# Editing a minibinder against a Novosphingobium calcium-binding protein

The target is a calcium-binding protein from Novosphingobium, possibly just one domain of it. The site lies mostly on β-strands, where aromatic and aliphatic side chains sit among charged and polar ones.

Target sequence: MAIIDGSSIGDILSGSSADDEILSGQGNDTVHGAGGNDIIQGGANSDNLYGDEGDDRLWGQGSPDKLRGGEGNDTLNGGGGDDRLYGGAGDDYIFGGADNDVLFGDDPNDPTISGADIFVFDKDDGSDKVFDFEQGIDKVQLLEGDGYSIAFSGDNTILTYGGTSVLLYDVLLTDADILVA

Starting 70-residue minibinder: DGIITLEEVREVIEKARRLGSYKFTSPSGKEFELRYYPESNFFVLKYGDIKFVIPDDPQNAREMQAIINA

Co-folded model of the target and the binder:
Amino acid sequence: MAIIDGSSIGDILSGSSADDEILSGQGNDTVHGAGGNDIIQGGANSDNLYGDEGDDRLWGQGSPDKLRGGEGNDTLNGGGGDDRLYGGAGDDYIFGGADNDVLFGDDPNDPTISGADIFVFDKDDGSDKVFDFEQGIDKVQLLEGDGYSIAFSGDNTILTYGGTSVLLYDVLLTDADILVA
Amino acid sequence: DGIITLEEVREVIEKARRLGSYKFTSPSGKEFELRYYPESNFFVLKYGDIKFVIPDDPQNAREMQAIINA
Repeated sequence: MAIIDGSSIGDILSGSSADDEILSGQGNDTVHGAGGNDIIQGGANSDNLYGDEGDDRLWGQGSPDKLRGGEGNDTLNGGGGDDRLYGGAGDDYIFGGADNDVLFGDDPNDPTISGADIFVFDKDDGSDKVFDFEQGIDKVQLLEGDGYSIAFSGDNTILTYGGTSVLLYDVLLTDADILVA
Repeated sequence: DGIITLEEVREVIEKARRLGSYKFTSPSGKEFELRYYPESNFFVLKYGDIKFVIPDDPQNAREMQAIINA
């Protein structure tokens, strides 16, 4: 296990094949966890975080970030800002956080086998978009006990939950796809 | 000293798992709530409007300690 700290400017950081902890700091950083089960914090400003192989934890924090889980069972926390999150292969937790996020179950740049993903939403999380939702396999988890509504627009679902709106492309959700608190 | 220890974080995690939800104050005075979602097998750590999804796995305490002490 290595602990790697970036600087206050844009860095390019890479972990090892072991389980690493990478804190990239301020600046627009690019971070690769490489192999192992890594914990990656992007810090301030807009970052590109790649978990790569292994079961990784990615936290973009503030500002618009791009998070790619890669292979393995990853956890993606976008934080604040308009983020882009790609679960990739394996069973992933995908939480965009606040503001307007774009969430993908898969990643076209990774091996093709997508597992069972959980897309997580709370009230007042903004207007989010979800691609690659695999009905019957993936789930939506709502964090509060409040009610939600489902509407359809063409082949898409509009999920409304408190102040949060989620547009899910190419899927018509049912209540069976949604887990409530 | 304002630093939550790993053992203290593990105690918080066990309380949240047992009770479903647990509110606590960090040594630095920050107010948190940890809520457990058993069906999806994760916790959400909440600090004000900031929320973190943390899977219920062997790395959870270390990850949570880093967040709380940040």

Nothing here is measured; every structure and outcome is a prediction. Each variant is built on the baseline, meaning the best design so far, and edits always refer to binder residues.

## 1. Y37→F/Q59→L

Binder Y37, on strand 2, hydrogen-bonds to the backbone of target L143, and Q59, on helix 2, to that of target N37. I'd call this pair a predicted loser for binding. Both replacements still touch the target, but neither side chain can hydrogen-bond, which may explain the cost.

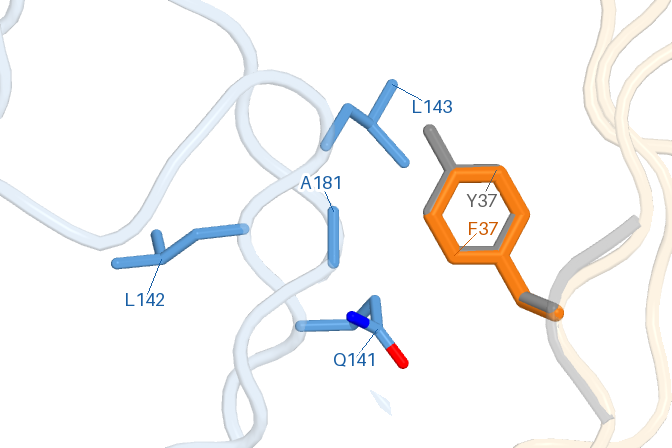
Y37→F near target Q141, L143 and A181, with the old side chain gray, the new one orange and target residues blue. Each close-up shows one of several predicted models, with close polar atoms joined by dashes; the text goes by what most predictions agree on, which may be fewer bonds.

## 2. Q59→L/A66→L

On helix 2, Q59 contacts target N37 and R57, while A66 only grazes target E21 and Q41. This variant is the stronger predicted binder and becomes the baseline. L59 rests against target N37 and R57, L66 reaches target E21 and I39, and binder R62 gains a salt bridge to target E21. The helix probably fits more snugly.

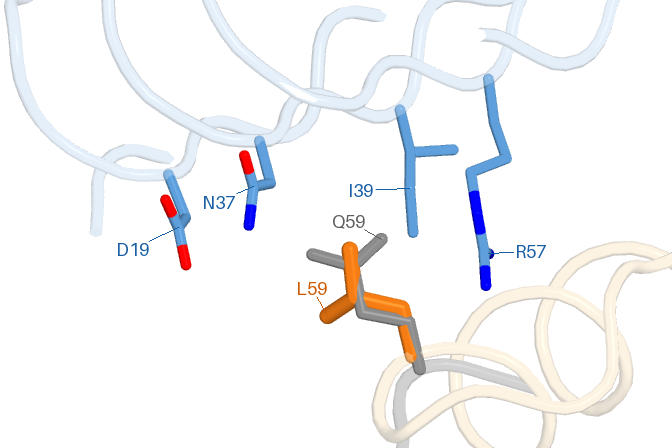
Q59→L beside target N37, I39 and R57.

## 3. Y37→R/K51→R

Y37 lies against target Q141 and L143. K51, on strand 4, touches target F95 and forms salt bridges with D122 and D125. Computationally, the variant binds far less favorably than the baseline. It has no reliable modelled placement, so contacts can't explain the drop.

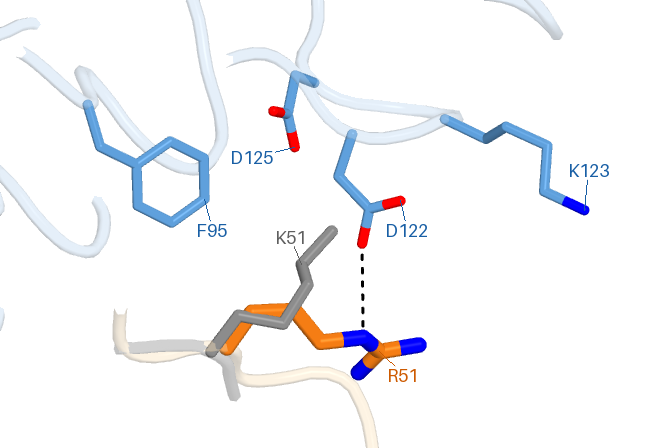
K51→R with target F95, D122 and D125.

## 4. V53→I

V53, on strand 4, nestles among target T75, Y93, F95 and V120, its backbone hydrogen-bonded to N77. With isoleucine, predicted binding is about as strong as in the baseline, so valine stays. All but the Y93 contact persist, and the extra carbon seems to add little.

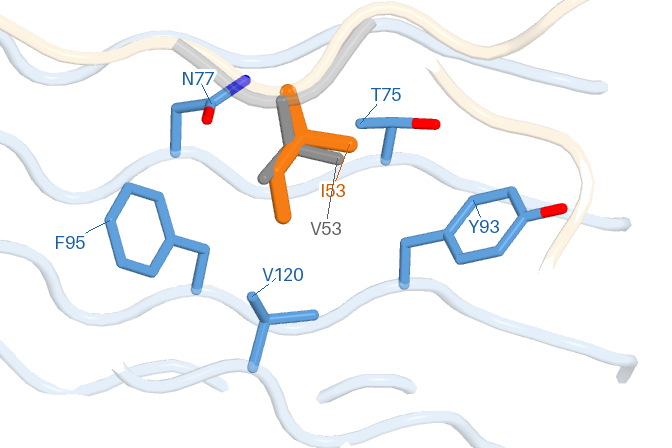
V53→I among target T75, N77, Y93, F95 and V120.

## 5. S40→G/L59→T

Loop residue S40 hydrogen-bonds to target Q141 and, through its backbone, Y93. L59 touches target N37 and R57. I'd expect this variant to lose by a wide margin. G40 keeps only the backbone bond, and T59 trades its packing for a hydrogen bond to target R57. Lost contacts and a floppier loop could both contribute.

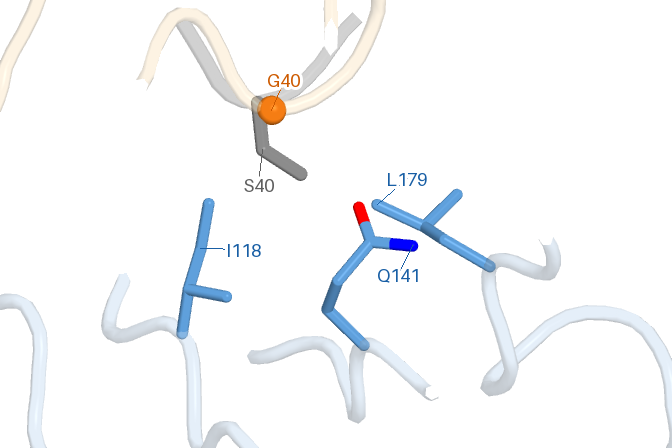
S40→G near target I118, Q141 and L179.

## 6. F42→Y/E63→D

F42, on strand 3, sits against target Y93, V120, Q141 and L143. E63, on helix 2, forms a salt bridge with target R57. The variant is predicted to be much the weaker binder. Both edits look conservative, yet the modelled complex is too uncertain to show why it suffers.

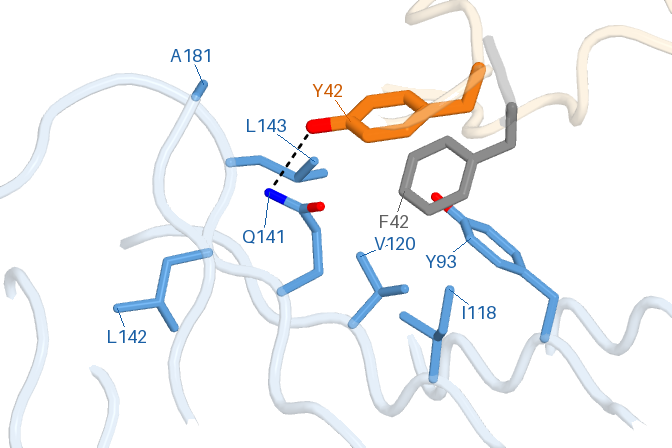
F42→Y with target Y93, V120, Q141 and L143.

## 7. S40→Q/K51→A

S40 bonds to target Y93 and Q141, and K51 pairs with target D122 and D125. Computed binding compares unfavorably with the baseline. Q40 keeps its bonds and adds packing on target I118, Q141 and L179, but A51 touches only target F95, and binder R35 lets go of target L143 and E144. The lost charge pairs probably outweigh the added packing.

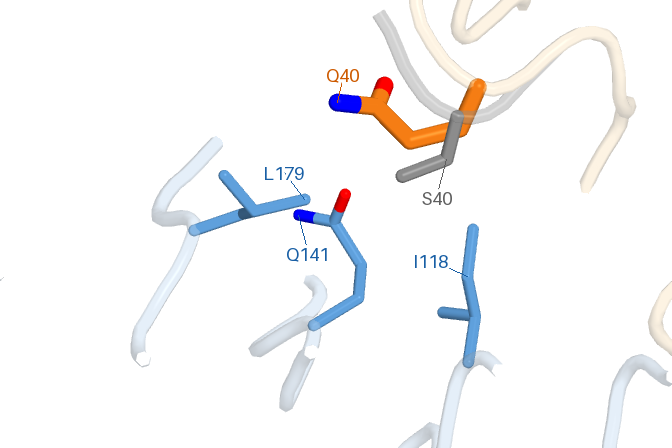
S40→Q beside target I118, Q141 and L179.

## 8. Y37→F/E63→A

Y37 hydrogen-bonds to the target's L143 backbone, and E63 pairs with target R57. Modelled binding is about as strong as in the baseline, which stays. Both polar links go, as does binder F52's contact with target W59. However, F37 picks up target A181 and A63 touches target R57 and W59, perhaps compensating.

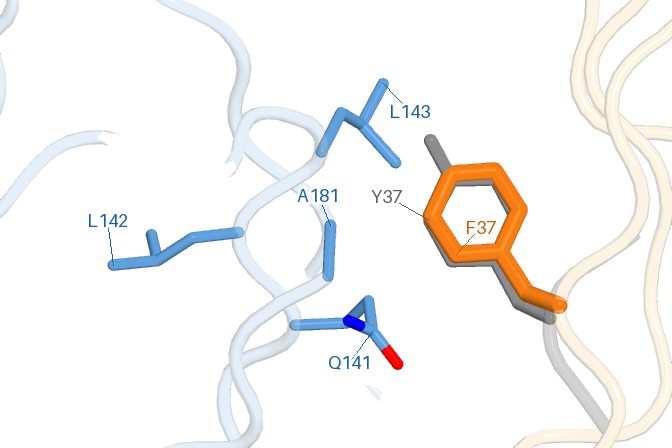
Y37→F beside target Q141, L143 and A181.

## 9. K51→Y/P55→R

On strand 4, K51 pairs with target D122 and D125, and P55 leans on target R57, T75 and Y93. I'd call this variant a loser in predicted binding. Y51 hydrogen-bonds to target D122, and R55 to target T75 and the D74 and D91 backbones. Apparently these don't replace the salt bridges and proline's compact fit.

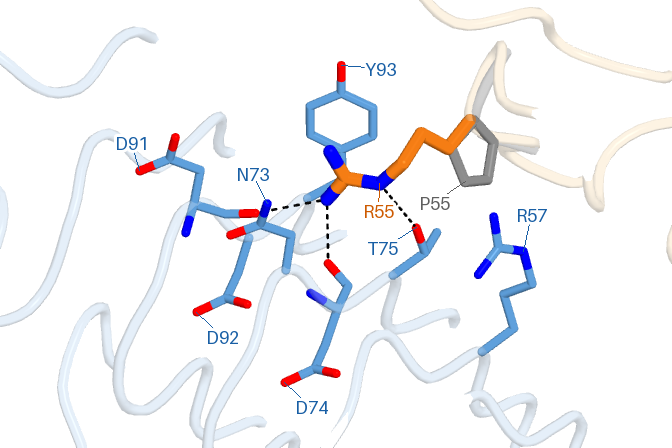
P55→R among target N73, D74, T75, D91 and Y93.

## 10. Y37→F/L59→Q

Y37 contacts target Q141 and L143, and L59 contacts target N37 and R57. The variant is predicted to be neither clearly stronger nor weaker, so the baseline stands. F37 loses the hydrogen bond to target L143, while Q59 bonds to target R57 and the N37 backbone, possibly an even trade.

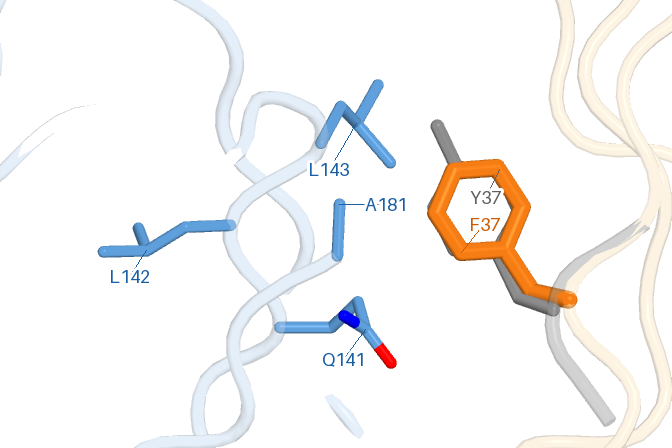
Y37→F near target Q141, L142, L143 and A181.

## 11. Y37→V

Y37 both covers target L143 and bonds to its backbone. Computationally, the valine variant binds less favorably than the baseline. V37 reaches only target Q141, and binder R35 loses its salt bridge to target E144. Since phenylalanine is tolerated in some combinations, the ring's reach probably matters more than the hydroxyl.

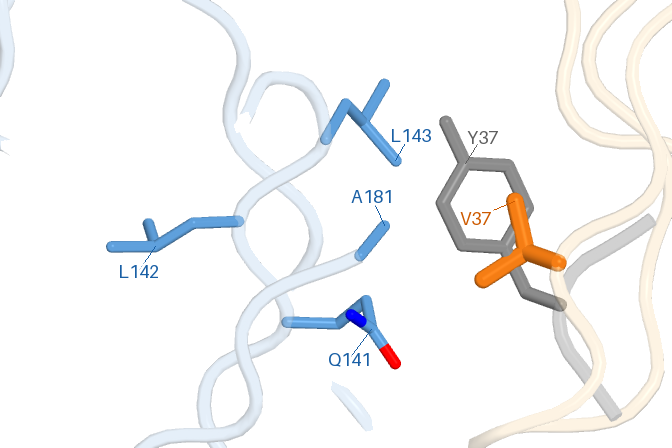
Y37→V near target Q141, L143 and A181.

## 12. R62→N

R62, on helix 2, forms a salt bridge with target E21. With asparagine, predicted binding is weaker than in the baseline. N62 makes no lasting target contact, presumably being too short and lacking the complementary charge.

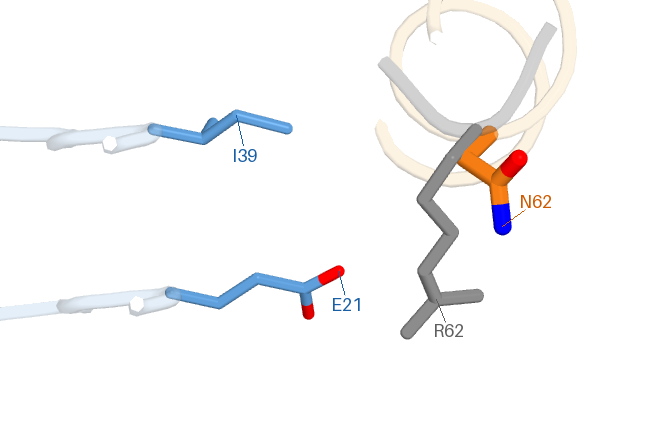
R62→N near target E21 and I39.

## 13. S28→T/A70→Q

Neither S28, in a loop, nor A70, at the C-terminus, touches the target consistently. I'd call this pair a predicted winner, and both edits join the baseline. Q70 hydrogen-bonds to target Q41 and Q61, while T28 still makes no steady contact. The new bonds are a plausible cause, though neither edit is tested alone.

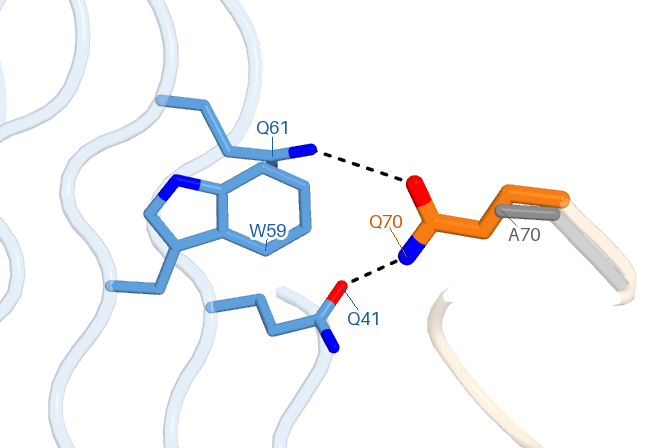
A70→Q beside target Q41, W59 and Q61.

## 14. V53→I

In this baseline, V53 touches target T75, F95 and V120. The isoleucine variant is predicted to bind about equally well and isn't kept. It retains those neighbors and the backbone bond to target N77, suggesting that either β-branched hydrophobic residue fits.

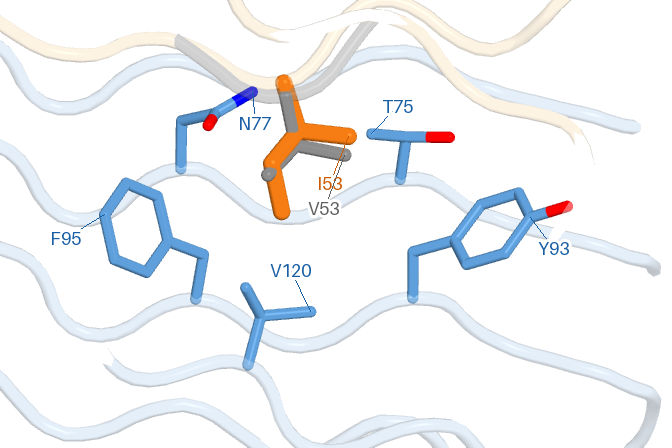
V53→I with target T75, N77, F95 and V120.

## 15. N41→H/F42→Q

On strand 3, N41's backbone bonds to target Y93, and F42 spans target Y93, V120, Q141 and L143. Computed binding is far less favorable than the baseline's. H41 keeps the backbone bond, but Q42 touches only target Y93, and binder Y37, L59 and E63 shed contacts too. Removing a ring from a largely hydrophobic patch is a likely cause, though H41 may contribute.

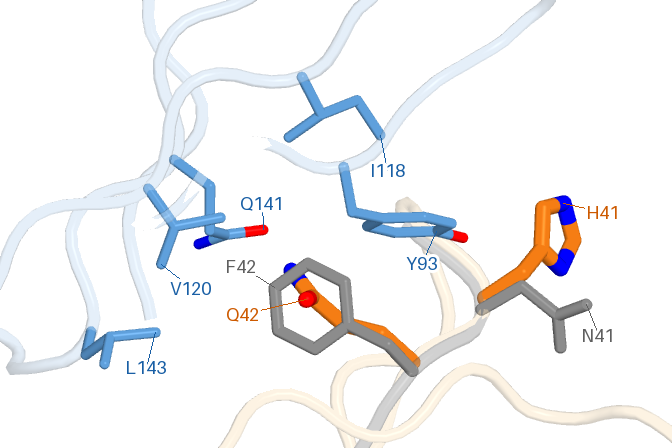
N41→H/F42→Q near target Y93, V120, Q141 and L143.

## 16. F52→L

F52, on strand 4, rests on target W59. With leucine, predicted binding is stronger, and this becomes the baseline. L52 touches target W59 and N77, and binder I50 now reaches W59 too, although binder P55 loses target R57 and Q70 loses target Q61. The smaller side chain may let the strand settle around the tryptophan.

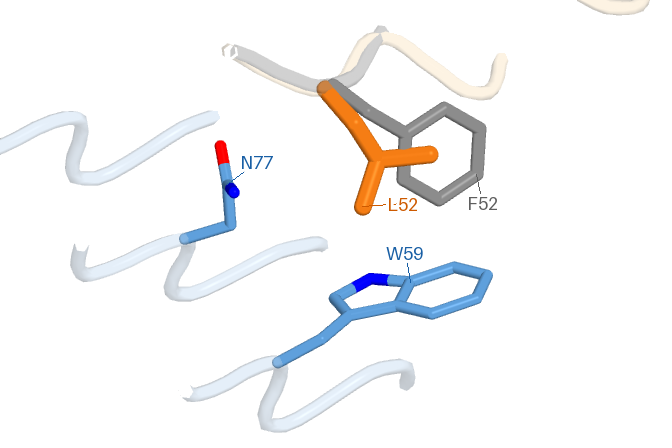
F52→L beside target W59 and N77.

## 17. F42→Y/E63→D

F42 still spans target Y93, V120, Q141 and L143, while E63 contacts target I39 and R57. On prediction, I'd call this pair a heavy loser. D63 keeps its contacts, salt bridge included. Y42 hydrogen-bonds to target Q141 but leaves V120, and binder Y37, E39 and I50 lose packing. The hydroxyl may displace the ring, though its effect isn't isolated.

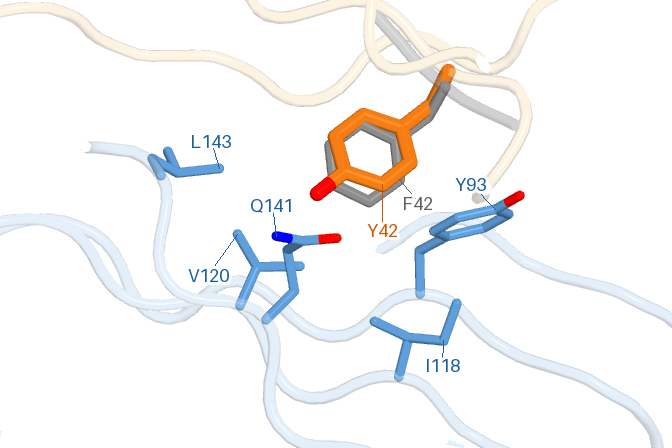
F42→Y among target Y93, V120, Q141 and L143.

## 18. V53→A/L66→A

V53 sits among target T75, Y93, F95 and V120, and L66 covers target E21 and I39. This variant is by far the weaker predicted binder. A53 keeps only target F95 and the backbone bond to N77, while A66 merely brushes target E21. Alanine probably leaves both spots underfilled.

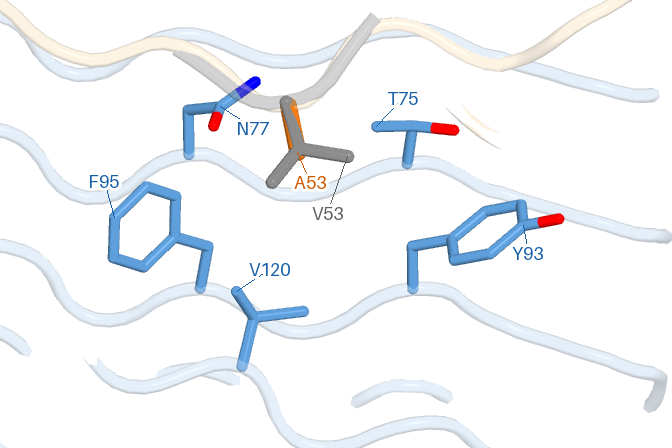
V53→A among target T75, N77, Y93, F95 and V120.

## What the target wants

The best design is variant 16, carrying S28→T/F52→L/Q59→L/A66→L/A70→Q. It is predicted to bind far better than the start, with a confidently modelled interface.

Final sequence: DGIITLEEVREVIEKARRLGSYKFTSPTGKEFELRYYPESNFFVLKYGDIKLVIPDDPLNAREMQLIINQ

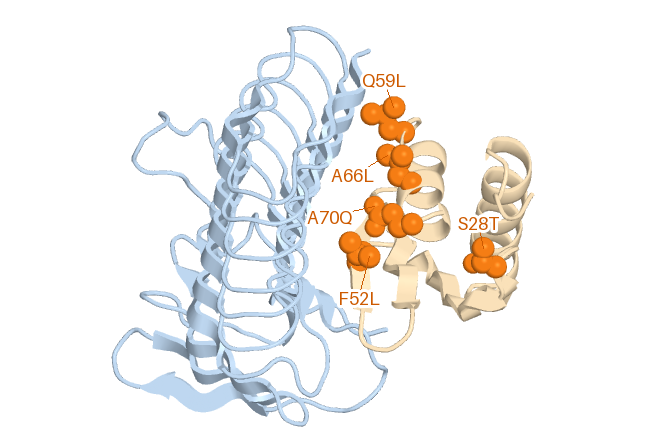
The final complex, with the target pale blue, the binder pale orange and side chains that differ from the start as orange spheres.

The predictions favor a hydrophobic center: phenylalanine at binder position 42 and valine or isoleucine at 53 over the target's Y93, F95 and V120 patch, an aromatic ring at 37 against target L143, and leucine at 52 beside target W59. On helix 2 they favor leucines at 59 and 66, introduced together, although 59 appears to accept glutamine too.

Around that center, they favor complementary charges, with binder K51 facing target D122 and D125, and binder R62 facing target E21. Binder S40 and Q70 supply hydrogen bonds to target Q141 and Q41, respectively. Binder E63's salt bridge looks more negotiable.

They argue against short side chains at 37 and 62. From paired edits only, they also disfavor a polar group at 42, glycine at 40, replacing K51, and alanines at 53 and 66. New hydrogen bonds are no guarantee of better predicted binding when they come at the expense of packing or salt bridges.